How does an antibody grip a surface where greasy and aromatic side chains lie among acids and bases? It has to cover the nonpolar patches without stranding a charge away from water. The site here, formed by strands and loops, belongs to a protein (possibly a single domain of it) encoded in genome segment 9/17 of Photorhabdus luminescens subsp. laumondii TTO1. All structures and outcomes below are computed, not measured.

The target: MPTNNSNNKETNMISTNFKIFLNPNQAIEAYKNGNIAIPIRWRSIAIKNNGQAAMRVLNFWASPFGEYEFYNSIDVWPGETKILNAPPNAVYYYRITAVNLDATLTTEAEFNWI

The starting antibody Fv, our first incumbent: VH: QVQLVQSGAEVKKPGSSVKVSCKASGGNFVKHAYSWVRQAPGQGLEYLGYIILKLPLINYNEKFKGRVTITADKSTSTAYMELSSLRSEDTAVYYCARLFVPYLVLNEKDNVWGQGTMVTVSS VL: DVVMTQSPLSLPVTLGQPASISCRSSQSVQDSDGNNYLNWFQQRPGQSPRRLIYKASNRDSGVPDRFSGSGSGTDFTLKISRVEAEDVGVYYCMQNLNAPPTFGQGTKLEIK

Structure prediction before any mutation:
Amino acid sequence: MPTNNSNNKETNMISTNFKIFLNPNQAIEAYKNGNIAIPIRWRSIAIKNNGQAAMRVLNFWASPFGEYEFYNSIDVWPGETKILNAPPNAVYYYRITAVNLDATLTTEAEFNWI
Amino acid sequence: QVQLVQSGAEVKKPGSSVKVSCKASGGNFVKHAYSWVRQAPGQGLEYLGYIILKLPLINYNEKFKGRVTITADKSTSTAYMELSSLRSEDTAVYYCARLFVPYLVLNEKDNVWGQGTMVTVSS
Amino acid sequence: DVVMTQSPLSLPVTLGQPASISCRSSQSVQDSDGNNYLNWFQQRPGQSPRRLIYKASNRDSGVPDRFSGSGSGTDFTLKISRVEAEDVGVYYCMQNLNAPPTFGQGTKLEIK
């Protein structure tokens, strides 16, 4: 059972922190987690854009067997670090997606839970 | 039930522009991606681009090199596609559709098409 | 752009017999999430297209279970287990993983 919410302790954040690479116009699923039985209060996440293109980062949540609902998005320019806030309530499923907003340049980013 | 109703057929001269409308009824207009697809007579389907109002985000097929402009009007729940500098090879039926966009619009069951708009470009 | 190649382009079939349509992409349409972003559309004569299958194998609501999709990566198949008269039309595969989304050339299914 995952315990990476704020009510106990953070898991090994280096092992759960991650990096992504985005080709021009590429969108990916950067993170997906959840549990059909138990809702979790997710932490916010910092995104550092180490590349050349602006990117957008989005989060979504879902109930069991429900469709994902959009919560929030941020735009992160080259060299910038921004925080994507998680939903304030516990949710069963959580997904973070990202898209490169540039048609020609690549980018990459680090995602660090906070 | 959700419907997409498009504007009527148009006959245009080369070098002019056409703007096709796509009015959505029912549902939440802002939550979806509105895609534009065309089909020349007797030919296959070709994607022009899409708009997502909520983000917002517009994506264009680079093949059209800035000739296509996709917009929307929230107050009338209407998406628009404008194609400029028309050529005879732009003669086609133009469709609007609600389709999912991986990672950006996650409602994978979105599958609604307009009736199509015939655009004829003749000299 | 990802090129989608369908075969056959013309498919005459006897009523009640199976039909199979192949679609190959010039690069993988399977992403790191394991999903294949390959879709199948049907266009009946004089009608708008409609999607039958999304993400390679998921049947849309209202689509008869005689339609099934399979495949992974670059090679995909649409099967009709028992062709009926209303199945006449053109079938297109489409990838929507890489922008722009791209369609195959279409396969015209006809009753012999």

Numbering runs sequentially along each chain. Each mutant is built on, and compared with, the incumbent, the best design so far.

Q: Assuming the heavy-chain Lys31 to Tyr mutant were built, would it beat the incumbent?

A: Probably not; it is predicted to fall short. This CDR-H1 lysine forms a salt bridge with target Glu69. Neutral tyrosine cannot, which may explain why the mutant has no reliable modelled placement.

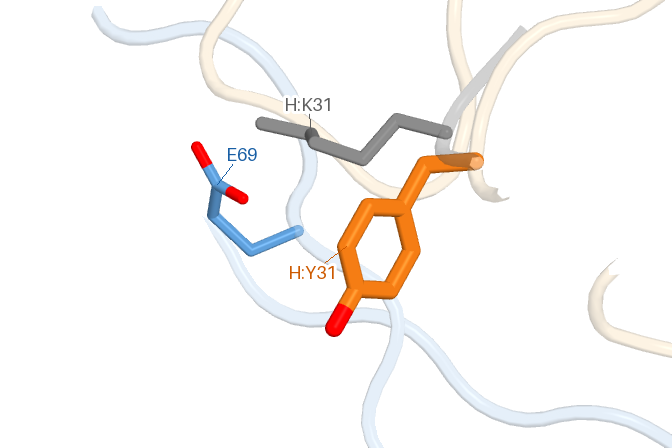
Heavy-chain Lys31 (gray) to Tyr (orange), laid onto the incumbent's pose, with target Glu69 (blue). These views use one predicted model apiece and draw its polar contacts as dashes; the text follows the consensus of the predictions, so the two can differ.

Q: Is heavy-chain Tyr103 to Arg worth making?

A: Probably not; predicted binding falls sharply. This CDR-H3 tyrosine rests against target Ala27, Ile28, Glu29 and Thr97, with a backbone hydrogen bond to Thr97. With arginine the docking is uncertain; a flexible cation seems a poor replacement for the ring.

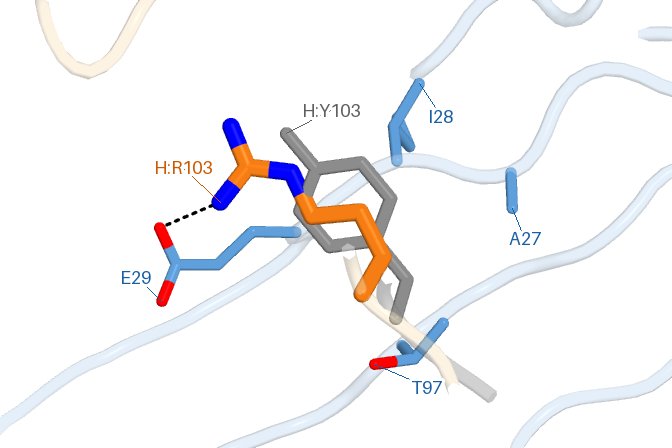
Heavy-chain Tyr103 to Arg, with target Ala27, Ile28, Glu29 and Thr97.

Q: With heavy-chain Tyr103 to Pro, does the binder become less sticky?

A: Yes, it is predicted to, and no dependable pose emerges. Proline lacks both the aromatic ring and a backbone NH, so the packing and the bond to target Thr97 may both suffer.

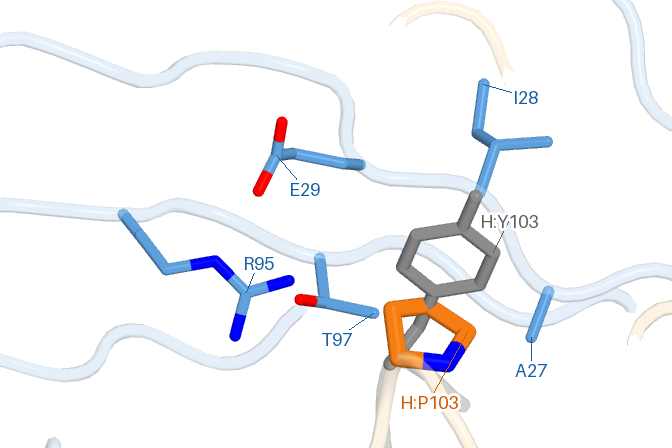
Heavy-chain Tyr103 to Pro, with target Ala27, Ile28, Glu29, Arg95 and Thr97.

Q: After heavy-chain Pro102 to Phe, does binding go down?

A: Yes, computed binding drops steeply, and the pose becomes doubtful. The proline only grazes target Ala27, so contacts do not explain this. It may hold CDR-H3 in shape.

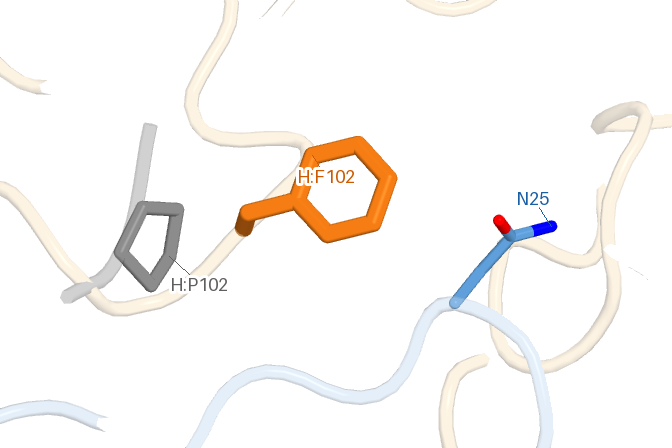
Heavy-chain Pro102 to Phe, with target Asn25.

Q: Would one anticipate weaker binding from heavy-chain Pro56 to Arg?

A: No; far better binding is predicted. This CDR-H2 position keeps its backbone hydrogen bond to target Arg56 and adds a hydrogen bond to target Ser73, although the two arginines bring like charges close. Heavy-chain Leu55 gains a backbone bond to target Arg56 and contact with target Phe60, while heavy-chain Glu62 meets target Ala103. The whole loop may sit better. This mutant becomes the incumbent.

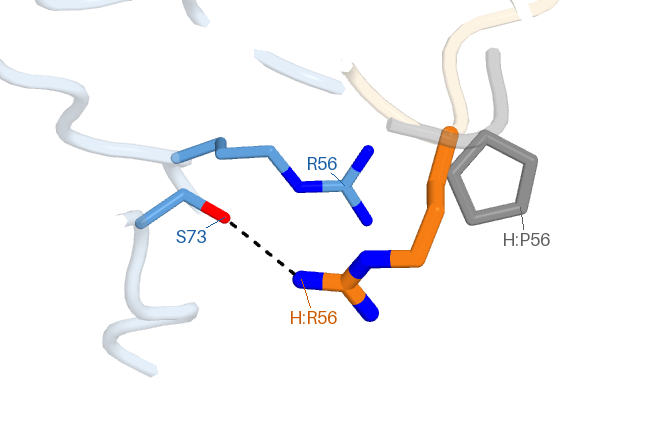
Heavy-chain Pro56 to Arg, with target Arg56 and Ser73.

Q: If built, would heavy-chain Leu106 to Gln outdo the incumbent?

A: Probably not; they are predicted to be about even. Either CDR-H3 side chain lies against target Phe60 and Tyr68. Heavy-chain Asn107 gains contact with target Glu67, perhaps offsetting contacts lost at target Ala27 and Ala103. Leucine stays.

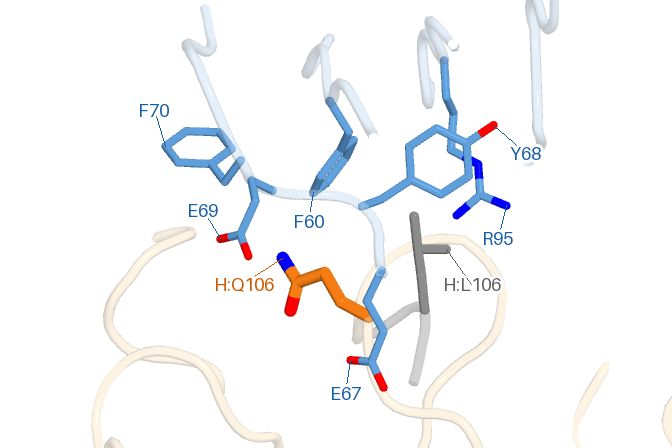
Heavy-chain Leu106 to Gln, with target residues including Phe60, Glu67 and Tyr68.

Q: Consider heavy-chain Leu55 to Ser. Is it worthwhile?

A: Probably not; a large loss of binding is predicted. Serine keeps the backbone bond to target Arg56 but gives up the packing against target Leu58, Phe60 and Phe70, presumably being too small and polar for that greasy patch. Contacts with target Ser73 and Ala103 also vanish.

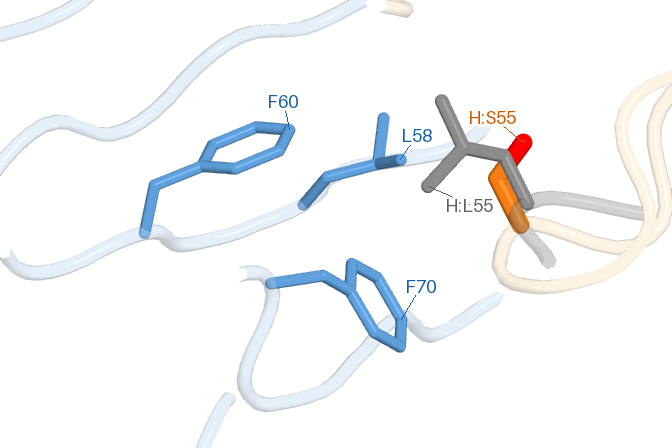
Heavy-chain Leu55 to Ser, with target Leu58, Phe60 and Phe70.

Q: Does heavy-chain Arg56 to Tyr make the binder less sticky?

A: Yes, much less, as modelled. The backbone bond to target Arg56 survives and the like-charge pairing disappears, but the hydrogen bond to target Ser73 goes too. Arginine's polar reach apparently outweighs any repulsion.

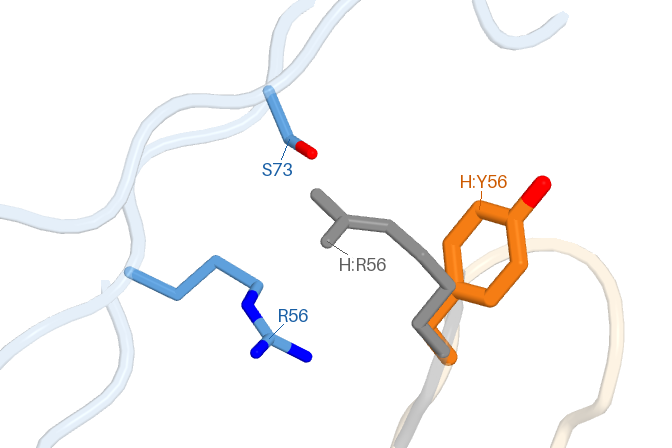
Heavy-chain Arg56 to Tyr, with target Arg56 and Ser73.

Q: After heavy-chain Arg56 to Trp, does binding decline?

A: Yes, predicted binding declines greatly. Tryptophan likewise keeps only the backbone bond to target Arg56, suggesting that neither bulk nor merely removing proline accounts for arginine's advantage.

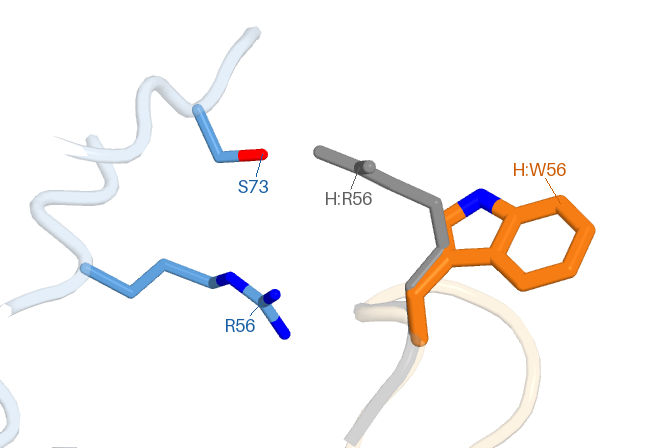
Heavy-chain Arg56 to Trp, with target Arg56 and Ser73.

Q: Would one expect heavy-chain Asn59 to Thr to bind less well than the incumbent?

A: Yes, weaker binding is expected. This CDR-H2 asparagine just brushes target Asn25, and threonine makes no lasting contact. Heavy-chain Leu55 also loses target Phe60, and heavy-chain Arg56 its bond to target Ser73, so the asparagine may support the loop.

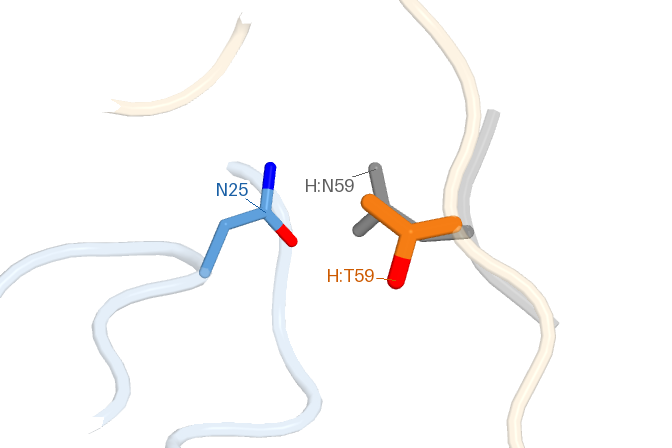
Heavy-chain Asn59 to Thr, with target Asn25.

Q: Supposing heavy-chain Leu106 to Gly were made, would it beat the incumbent?

A: Most likely, yes; predicted binding improves. Leucine's packing against target Phe60 and Tyr68 gives way to glancing contact with target Glu67 and Tyr68, and heavy-chain Leu104 loses target Ala27. These losses do not explain a gain, though glycine may let the loop relax. The substitution is carried forward.

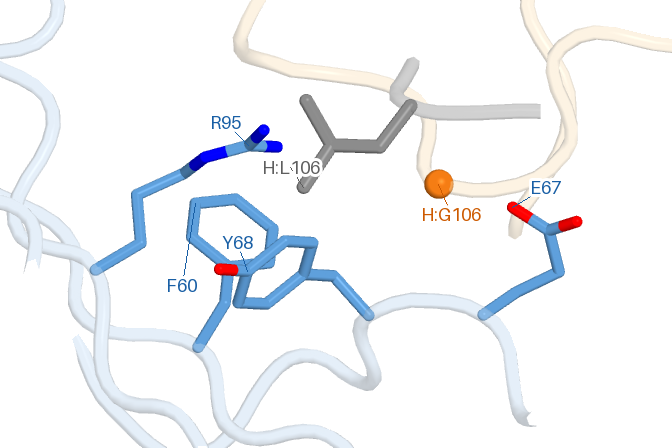
Heavy-chain Leu106 to Gly, with target Phe60, Glu67, Tyr68 and Arg95.

Q: Would heavy-chain Leu57 to Phe be worth it?

A: Probably not; binding is predicted to fall a long way. This CDR-H2 leucine nestles against target Arg56 and Val99. Phenylalanine meets target Val99 and Leu101 instead, and heavy-chain Leu55 loses its backbone bond, while heavy-chain Leu104 trades target Thr97 for Leu58. The larger ring may displace its neighbours.

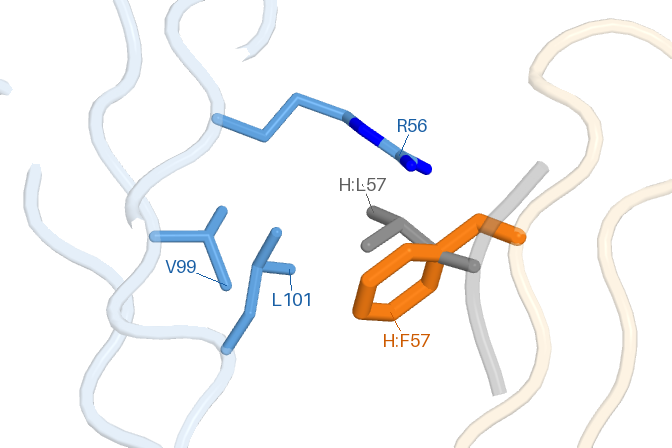
Heavy-chain Leu57 to Phe, with target Arg56, Val99 and Leu101.

Q: With light-chain Asp33 to Glu, is the binder less sticky?

A: No, it is modelled as about equally sticky. The longer CDR-L1 acid forms a salt bridge with target Lys32 but remains near the like charge of target Glu29. Competition from water may limit the bridge's value. Aspartate stays.

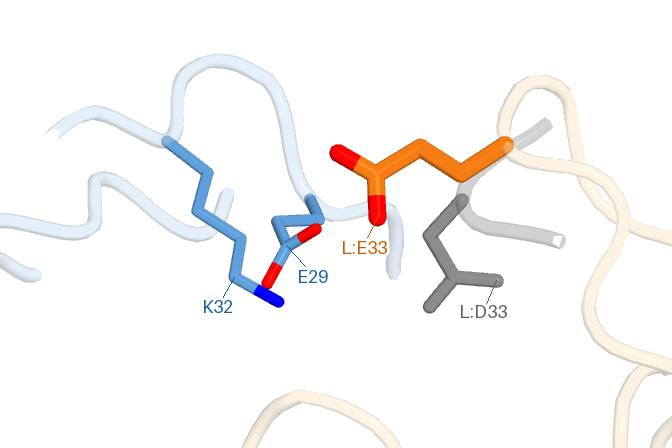
Light-chain Asp33 to Glu, with target Glu29 and Lys32.

Q: Does binding go down after heavy-chain Lys54 to Gln?

A: No, predicted binding goes up instead. Both CDR-H2 side chains lean on target Phe70, so the contacts offer no explanation. A neutral amide may be easier than a charge to shield from water there. This mutant becomes the incumbent.

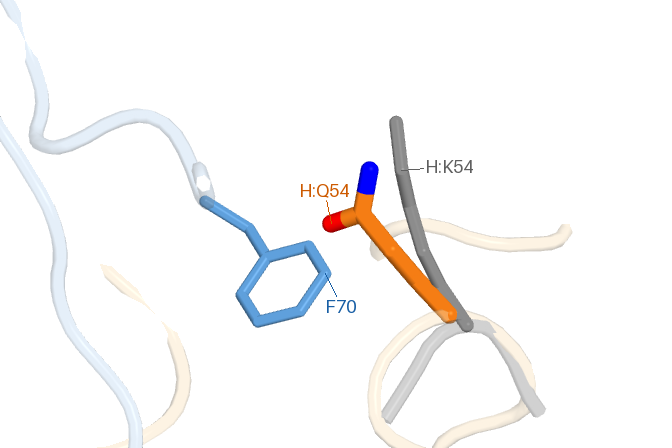
Heavy-chain Lys54 to Gln, with target Phe70.

Q: Would one anticipate weaker binding from heavy-chain Leu57 to Asp?

A: Yes, far weaker binding is predicted, with no trustworthy placement on the target. A short acid probably cannot replace leucine's nonpolar packing against target Val99 and Arg56, despite that arginine's opposite charge.

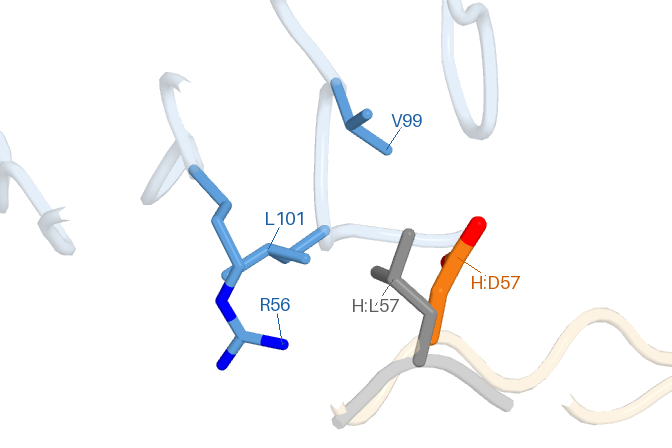
Heavy-chain Leu57 to Asp, laid onto the incumbent's pose, with target Arg56, Val99 and Leu101.

The best design overall carries heavy-chain Pro56 to Arg, Leu106 to Gly and Lys54 to Gln, and is predicted to bind far better than the start, with a confidently modelled interface.

Its sequence: VH: QVQLVQSGAEVKKPGSSVKVSCKASGGNFVKHAYSWVRQAPGQGLEYLGYIILQLRLINYNEKFKGRVTITADKSTSTAYMELSSLRSEDTAVYYCARLFVPYLVGNEKDNVWGQGTMVTVSS VL: DVVMTQSPLSLPVTLGQPASISCRSSQSVQDSDGNNYLNWFQQRPGQSPRRLIYKASNRDSGVPDRFSGSGSGTDFTLKISRVEAEDVGVYYCMQNLNAPPTFGQGTKLEIK

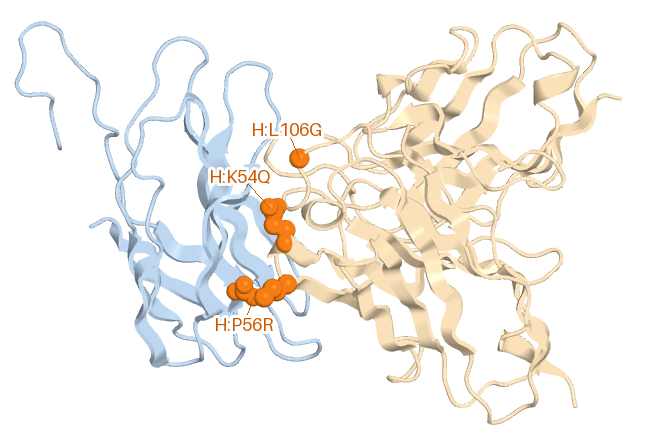
The final complex, with the target pale blue, the binder pale orange and side chains that differ from the start as orange spheres.

The predictions favor an interface carried by the heavy chain. In CDR-H2, they favor leucine at 55 against target Leu58, Phe60 and Phe70, leucine at 57 against target Val99, and neutral glutamine over lysine at 54. Heavy-chain positions 55 and 56 both make backbone hydrogen bonds to target Arg56. Arginine is preferred at heavy-chain 56, although its bond to target Ser73 is not among the final contacts, leaving the reason uncertain.

Elsewhere in the heavy chain, the predictions favor positive Lys31 opposite target Glu69, aromatic Tyr103 against target Ile28 and Glu29, and glycine at 106. They disfavor serine at 55, aromatic rings at 56 or 57, and an acid at 57. They also argue for keeping heavy-chain Asn59 and Pro102, which hardly reach the target but may position the residues that do.